# Swapping residues in a nanobody against an acyl-homoserine-lactone synthase

The target was the acyl-homoserine-lactone synthase of Acinetobacter nosocomialis, an enzyme that makes a quorum-sensing signal. The site combined helices, strands and loops, with many hydrophobic side chains and several acidic ones.

Target sequence: MNIIAGFQNNFSEGLYSKFKSYRYKVFVEHLGWELNCPHNEELDQFDKVDTAYVVAQDRDSNIIGCARLLPTTQPYLLGEIFPQLLNGIPLPCSPEIWELSRFSAVDFSNPPTTASQAVSSPVSIAILQEAINFARAQGAKQLITTSPLGVERLLRAAGFRAHRAGPPMTIDGYSMFACLIDV

Starting nanobody sequence: EVQLLESGGGLVQPGGSLRLSCAASGFTFSKSAMSWVRQAPGKGPEWVSGIGGKKDKTYYARSVEGRFTISRDNSKNTLYLQMNSLRAEDTAVYYCAKPPQRGFFVPWLFDGHRGQGTLVTVSS

The two are predicted to dock like this:
């Protein structure tokens, strides 16, 4: 398993193309997110030259996981799409806080058979640790993410320091909250 | 609370057809993506097909493309899977699923809600 973290232009055109196709397969095909994705490649308005990514590859260079990191000093997903999850707490805007989004640890050639196996997977832990290491190198003290309810318990069980930035809310039948992860 | 109830499974011969149904409640069905997932005995879950909410765009696993058709009736809050040209390897418990919300931490594709399943057996 090989893990690479960097800004968008630190990735070769070939790797970046595979990464966009992997995101499409996870988020559009399997999760059904209604995104405008020409050429079966998933990007949104937050994917810019100064966006950072974590990409995990198996021995055959197939992508088996990813994450996206955004500085909160520029527009980001929680701030633009889900600010209600902060419940009136000021929107983070600091070089010491980065947003984590588009996290996946799905290996399509060897999928996990249980939810417990997926969360505790070596790939899931390694991607999150690399995201933390990269953010720390950028001066961050925390990551913020929009998470399903209960993820903070799973992160703590995996050895990460996580807590709620706001109370959970039900959005279209699914409970979500803003989660902070210490760097 | 999200509730999903699958029906329409049964025993069928190879080459035959079945139509599965899923009754949905507890959320705005017409705005939600929906999917079918199957699990064969002794194997992990396999995504079969998905359908978007507003745009109704459909997606299929390569193993079923051209044979299965996903559809929905938003007026009845019901998801369907028409299965044609069935093969022995299609034998599985089939689940209707509501996948997780967008923008989230997704370590596993099947963390969303799903029902109890309906058994499809393809056998001579």
């Amino acid at each position: 398993m090989n893990i690479i973290a960097g800004f968008q232009n630190n990735f070769s055109e070939g790797l970046y193309s595979k990464f966009k196709s992997y995101r499409y397969k996870v988020f559009v095909e399997h999760l059904g997110w209604e995104l405008n994705c020409p050429h079966n490649e998933e990007l949104d308005q937050f994917d810019k030259v100064d966006t950072a990514y974590v990409v995990a590859q198996d021995r055959d260079s197939n992508i088996i996981g990813c994450a996206r990191l955004l500085p909160t000093t520029q527009p980001y997903l929680l701030g633009e799409i889900f600010p209600q999850l902060l419940n009136g707490i000021p929107l983070p805007c600091s070089p010491e806080i980065w947003e984590l989004s588009r996290f996946s640890a799905v290996d399509f050639s060897n999928p996990p058979t249980t939810a417990s196996q997926a969360v505790s997977s070596p790939v899931s832990i390694a991607i999150l640790q690399e995201a933390i290491n990269f953010a720390r190198a950028q001066g961050a003290k925390q990551l913020i993410t929009t998470s399903p309810l209960g993820v903070e318990r799973l992160l703590r069980a995996a050895g990460f320091r996580a807590h709620r930035a706001g109370p959970p809310m039900t959005i279209d039948g699914y409970s979500m909250f803003a989660c902070l992860i210490d760097v | 609370e999200v509730q999903l109830l699958e029906s329409g499974g049964g025993l069928v011969q190879p080459g035959g057809s079945l139509r599965l149904s899923c009754a949905a409640s507890g959320f705005t069905f017409s705005k939600s993506a929906m999917s079918w997932v199957r699990q064969a005995p002794g194997k992990g879950p396999e995504w079969v097909s998905g359908i978007g909410g507003k745009k109704d765009k459909t997606y299929y696993a390569r193993s079923v493309e051209g044979r299965f058709t996903i559809s929905r009736d938003n007026s009845k809050n019901t998801l369907y899977l028409q299965m044609n040209s069935l093969r022995a390897e299609d034998t599985a418990v089939y689940y209707c699923a509501k996948p997780p919300q967008r923008g989230f931490f997704v370590p596993w594709l099947f963390d969303g809600h799903r029902g109890q399943g309906t058994l499809v057996t393809v056998s001579s």

Numbering runs sequentially along each chain rather than following an antibody scheme. The structures were computed, so every binding effect is a prediction, not a measurement. Each swap was made on the best binder so far, the working design.

## V106P

Binder V106, in CDR3, lay against target L31 and shared a backbone hydrogen bond with target F103. The complex with proline was predicted to be probably looser than the starting one, so valine stayed. The pose shifted, and P106 touched F103 without that bond. Proline has no amide hydrogen, which may have spoiled the backbone pairing.

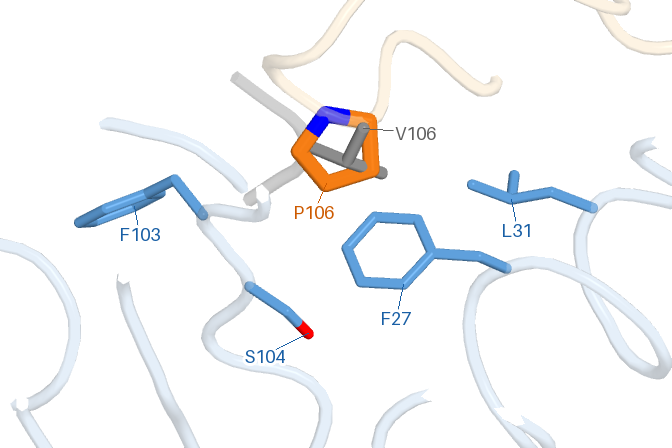
V106P, with the old side chain gray, the new one orange, and target F27, L31, F103 and S104 blue. Each close-up shows one of several predicted models, with close polar atoms joined by dashes; some don't hold up in repeat predictions, and the text doesn't count them.

## T28K

Binder T28, in CDR1, only grazed target D172. Predicted binding by the lysine variant resembled that of the working design, and the swap was dropped. K28 found no lasting partner despite the nearby acid.

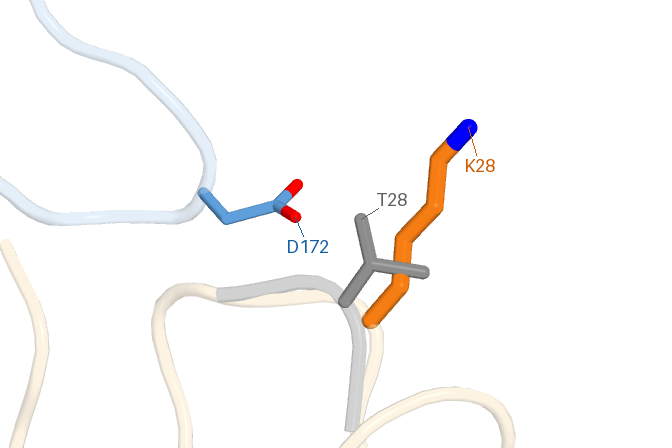
T28K beside target D172.

## G52R

Binder G52, in CDR2, made only marginal contact with target E34. Following G52R, the target was expected to be bound far better, and this became the working design. R52 rested on target G32 and hydrogen-bonded to the L35 backbone, while binder Y59 gained a bond to target Y24. Arginine's reach and hydrogen-bond donors probably secured a loop that glycine had hardly engaged.

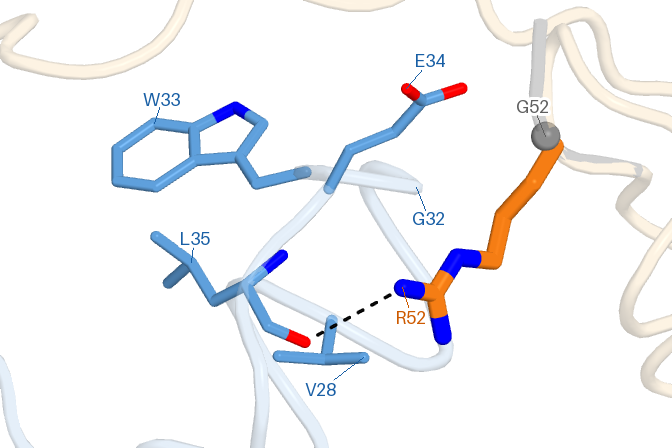
G52R with target V28, G32, W33, E34 and L35.

## P107F

Binder P107, in CDR3, sat against target F103 and V119. The swap slightly boosted predicted affinity and was carried forward. F107 kept both partners and added target A118 and S124, suggesting that it covered this largely nonpolar surface more fully, although binder F105 lost some contacts.

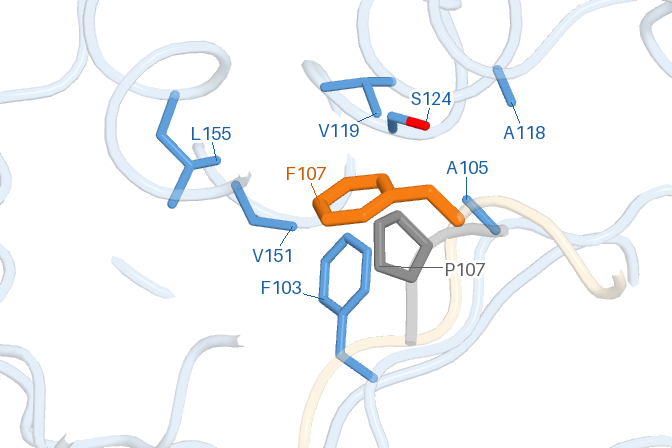
P107F among target F103, A118, V119 and S124.

## K54R

Binder K54, in CDR2, now only brushed target E34. Modeled binding after K54R moved neither up nor down, so lysine remained. Arginine offered the same charge and engaged E34 just as lightly.

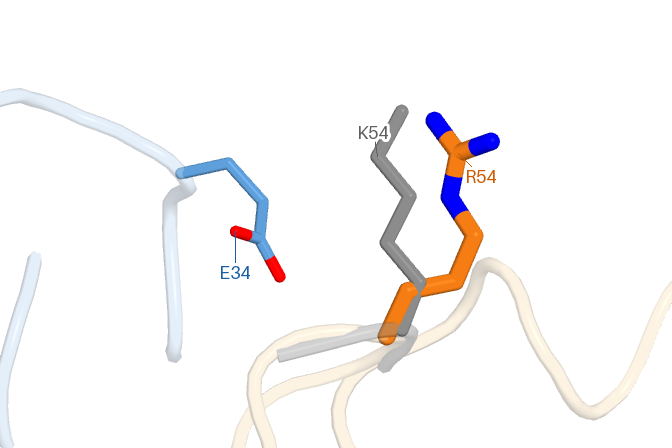
K54R near target E34.

## Y59K

Binder Y59, in CDR2, hydrogen-bonded to target Y24 and leaned on E29. Against the working design, Y59K was computed to be equivalent and was not kept. Lysine preserved the bond but lost the E29 contact, so the ring seemed dispensable.

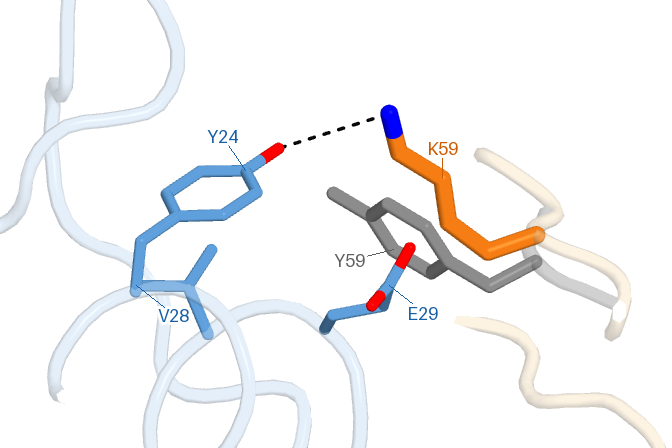
Y59K with target Y24, V28 and E29.

## V106H

Binder V106 by now touched target V26, F27, L31 and S104, and paired with the backbone of F103 and A105. The modeled complex with histidine was likely no different in strength, and valine stayed. H106 retained F27, L31 and the backbone bonds, which probably mattered more than side-chain identity.

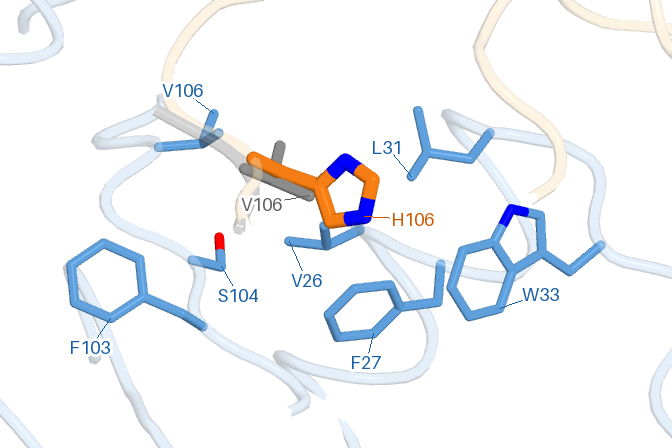
V106H among target V26, F27, L31, F103 and S104.

## F107L

Binder F107 covered target F103, A118, V119 and S124. Predicted binding by the leucine variant matched that of the working design, which was retained. L107 reached only F103 and V119, but binder F105 gained target V151, perhaps compensating.

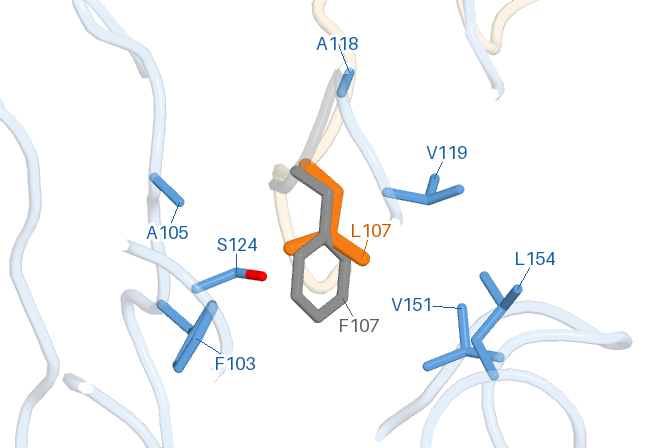
F107L with target F103, A118, V119 and S124.

## Q101W

Binder Q101, in CDR3, scarcely reached target W33. Following Q101W, the target was predicted to be bound worse, and the swap was rejected. Tryptophan met target F82, L85, I171 and Y174, but binder P100 lost its backbone bond to target W33, and binder R52 came off target G32. Accommodating the bulky ring may have cost more than its packing returned.

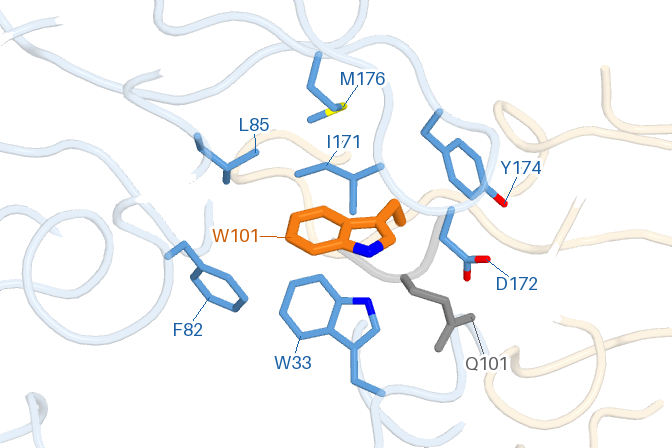
Q101W among target W33, F82, L85, I171 and Y174.

## V106Y

Binder V106 still lay on target V26, F27, L31 and S104. Tyrosine left predicted affinity about unchanged and was not adopted. It traded target F27 for target V106 and, like histidine, preserved the backbone bonds to F103 and A105, again suggesting that the main chain mattered most.

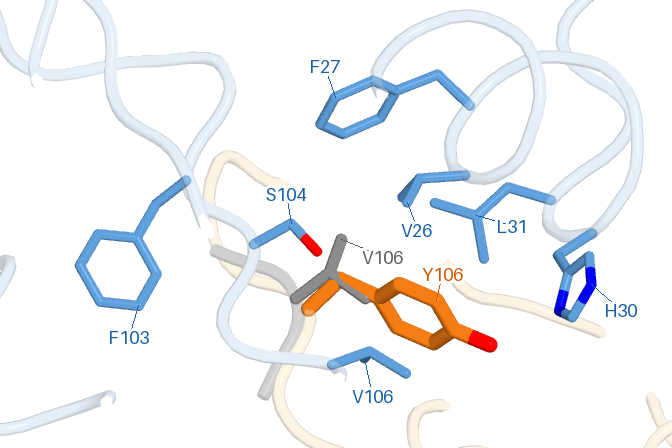
V106Y with target V26, F27, L31, S104 and V106.

## F107I

Isoleucine replaced the binder ring that spanned target F103, A118, V119 and S124. Per the model, binding held level with the working design, so phenylalanine stayed. I107 kept all but S124, and a branched aliphatic group apparently served this patch about as well.

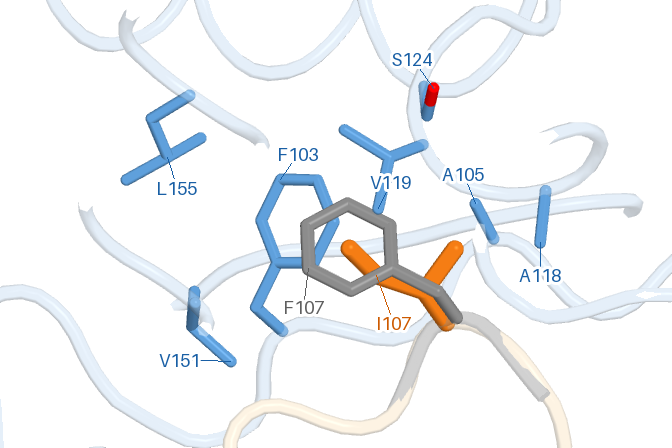
F107I beside target F103, A118, V119 and S124.

## F107V

This design put the smaller valine in place of binder F107, which touched target F103, A118, V119 and S124. Against the working design it was predicted to be equivalent and was set aside. V107 sat elsewhere, contacting target F27, L31, W33 and S104 and pairing with the F103 backbone. That rearrangement may have offset the loss of the ring.

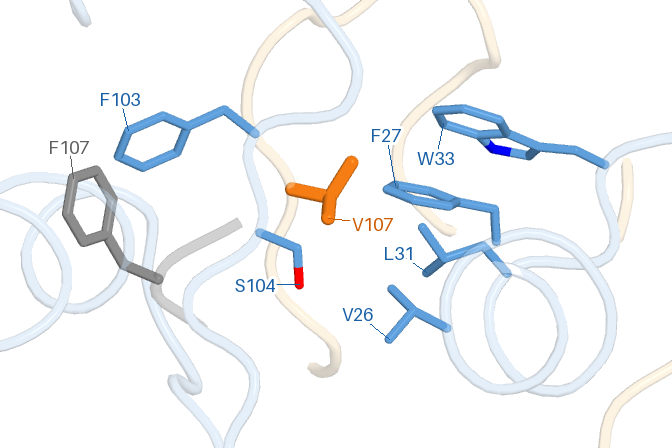
F107V, with the old binder overlaid on the new pose, near target F27, L31, W33, F103 and S104.

## R102Y

Binder R102, in CDR3, skimmed target W33, F82 and M176. The complex with tyrosine was predicted to be slightly tighter, and the swap joined the working design. Y102 settled against target F82, I171, D172 and M176. An aromatic ring plausibly suited these mostly hydrophobic neighbors better than a flexible charged chain.

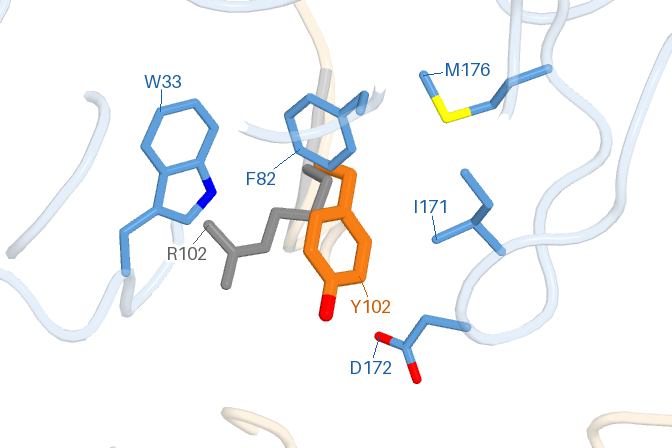
R102Y among target W33, F82, I171, D172 and M176.

## P100I

Binder P100, in CDR3, contacted target L31 and Y174, and its backbone bonded to W33. Predicted binding by the isoleucine variant surpassed that of the working design, and it was kept. I100 preserved the W33 bond and Y174 contact while exchanging L31 for target P148. Binder K98 also engaged target Y174, and binder R52 gained a bond to the W33 backbone. Removing proline's constraint may have let the loop seat better.

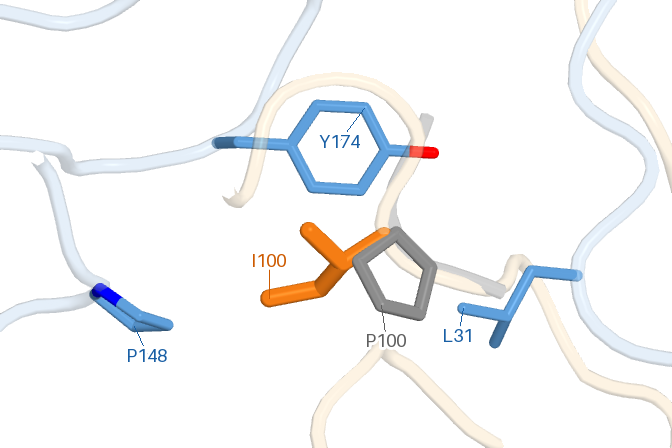
P100I with target L31, P148 and Y174.

## F107I alongside I100 and Y102

In the updated binder, F107 touched target L155 as well as F103, A118, V119 and S124. Following F107I, the target was expected to be bound about as well, and phenylalanine remained. I107 held F103, A118 and V119, which again seemed sufficient.

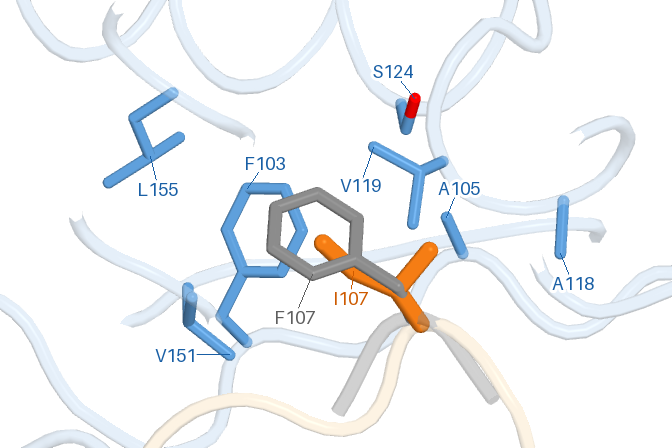
F107I with target F103, A118, V119, S124 and L155.

## F104V

Binder F104, in CDR3, nestled among target L77, L78, F82, S101, T145 and T146, with backbone bonds to target R102 and F103. The swap compromised predicted affinity and was discarded. V104 kept S101, T145 and T146, now pairing with the F103 and T146 backbones, but no longer reached L77, L78 or F82. Leaving that hydrophobic pocket unfilled was the likely cost.

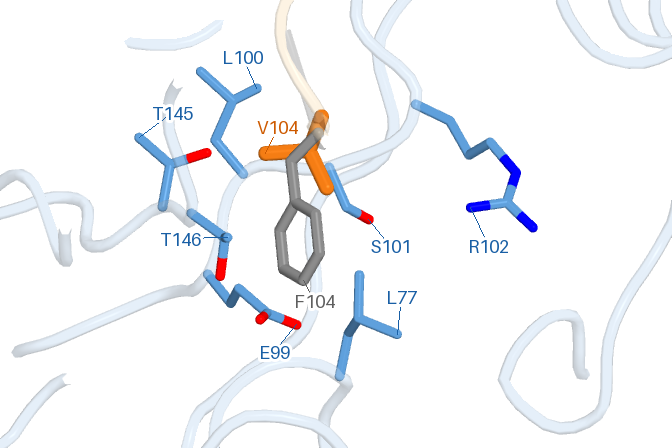
F104V among target L77, S101, R102, T145 and T146.

## The resulting design: G52R/P100I/R102Y/P107F

The best design carried these four swaps. It was predicted to bind far better than the start, with a confidently modeled interface.

Final sequence: EVQLLESGGGLVQPGGSLRLSCAASGFTFSKSAMSWVRQAPGKGPEWVSGIRGKKDKTYYARSVEGRFTISRDNSKNTLYLQMNSLRAEDTAVYYCAKPIQYGFFVFWLFDGHRGQGTLVTVSS

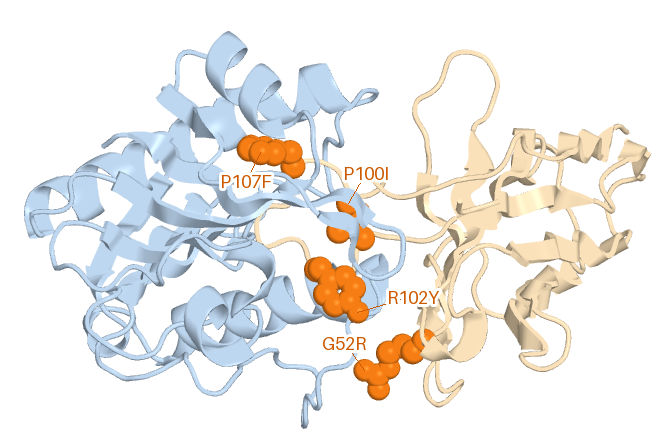
The whole final complex, with the target pale blue, the binder pale orange and the changed side chains as orange spheres.

## What this target wants from a binder

The predictions favored a long hydrogen-bond donor at binder position 52, where arginine reached the backbone of target W33 and L35 and gave the largest gain. They also favored a largely hydrophobic CDR3: isoleucine at 100 against target P148 and Y174, tyrosine at 102 beside target F82 and I171, and a large ring at 104 reaching target L77, L78 and F82. At 107, phenylalanine edged out proline, but leucine, isoleucine and valine did about as well as phenylalanine. Position 106 accepted valine, histidine or tyrosine, each preserving backbone pairing with target F103 and A105. Binder W47, F105, W108 and L109 supplied further packing but were never varied.

The predictions argued against a small side chain at 104, tryptophan at 101 and probably proline at 106. Swapping in basic residues at 28, 54 or 59 brought no expected benefit, even with acidic target residues nearby.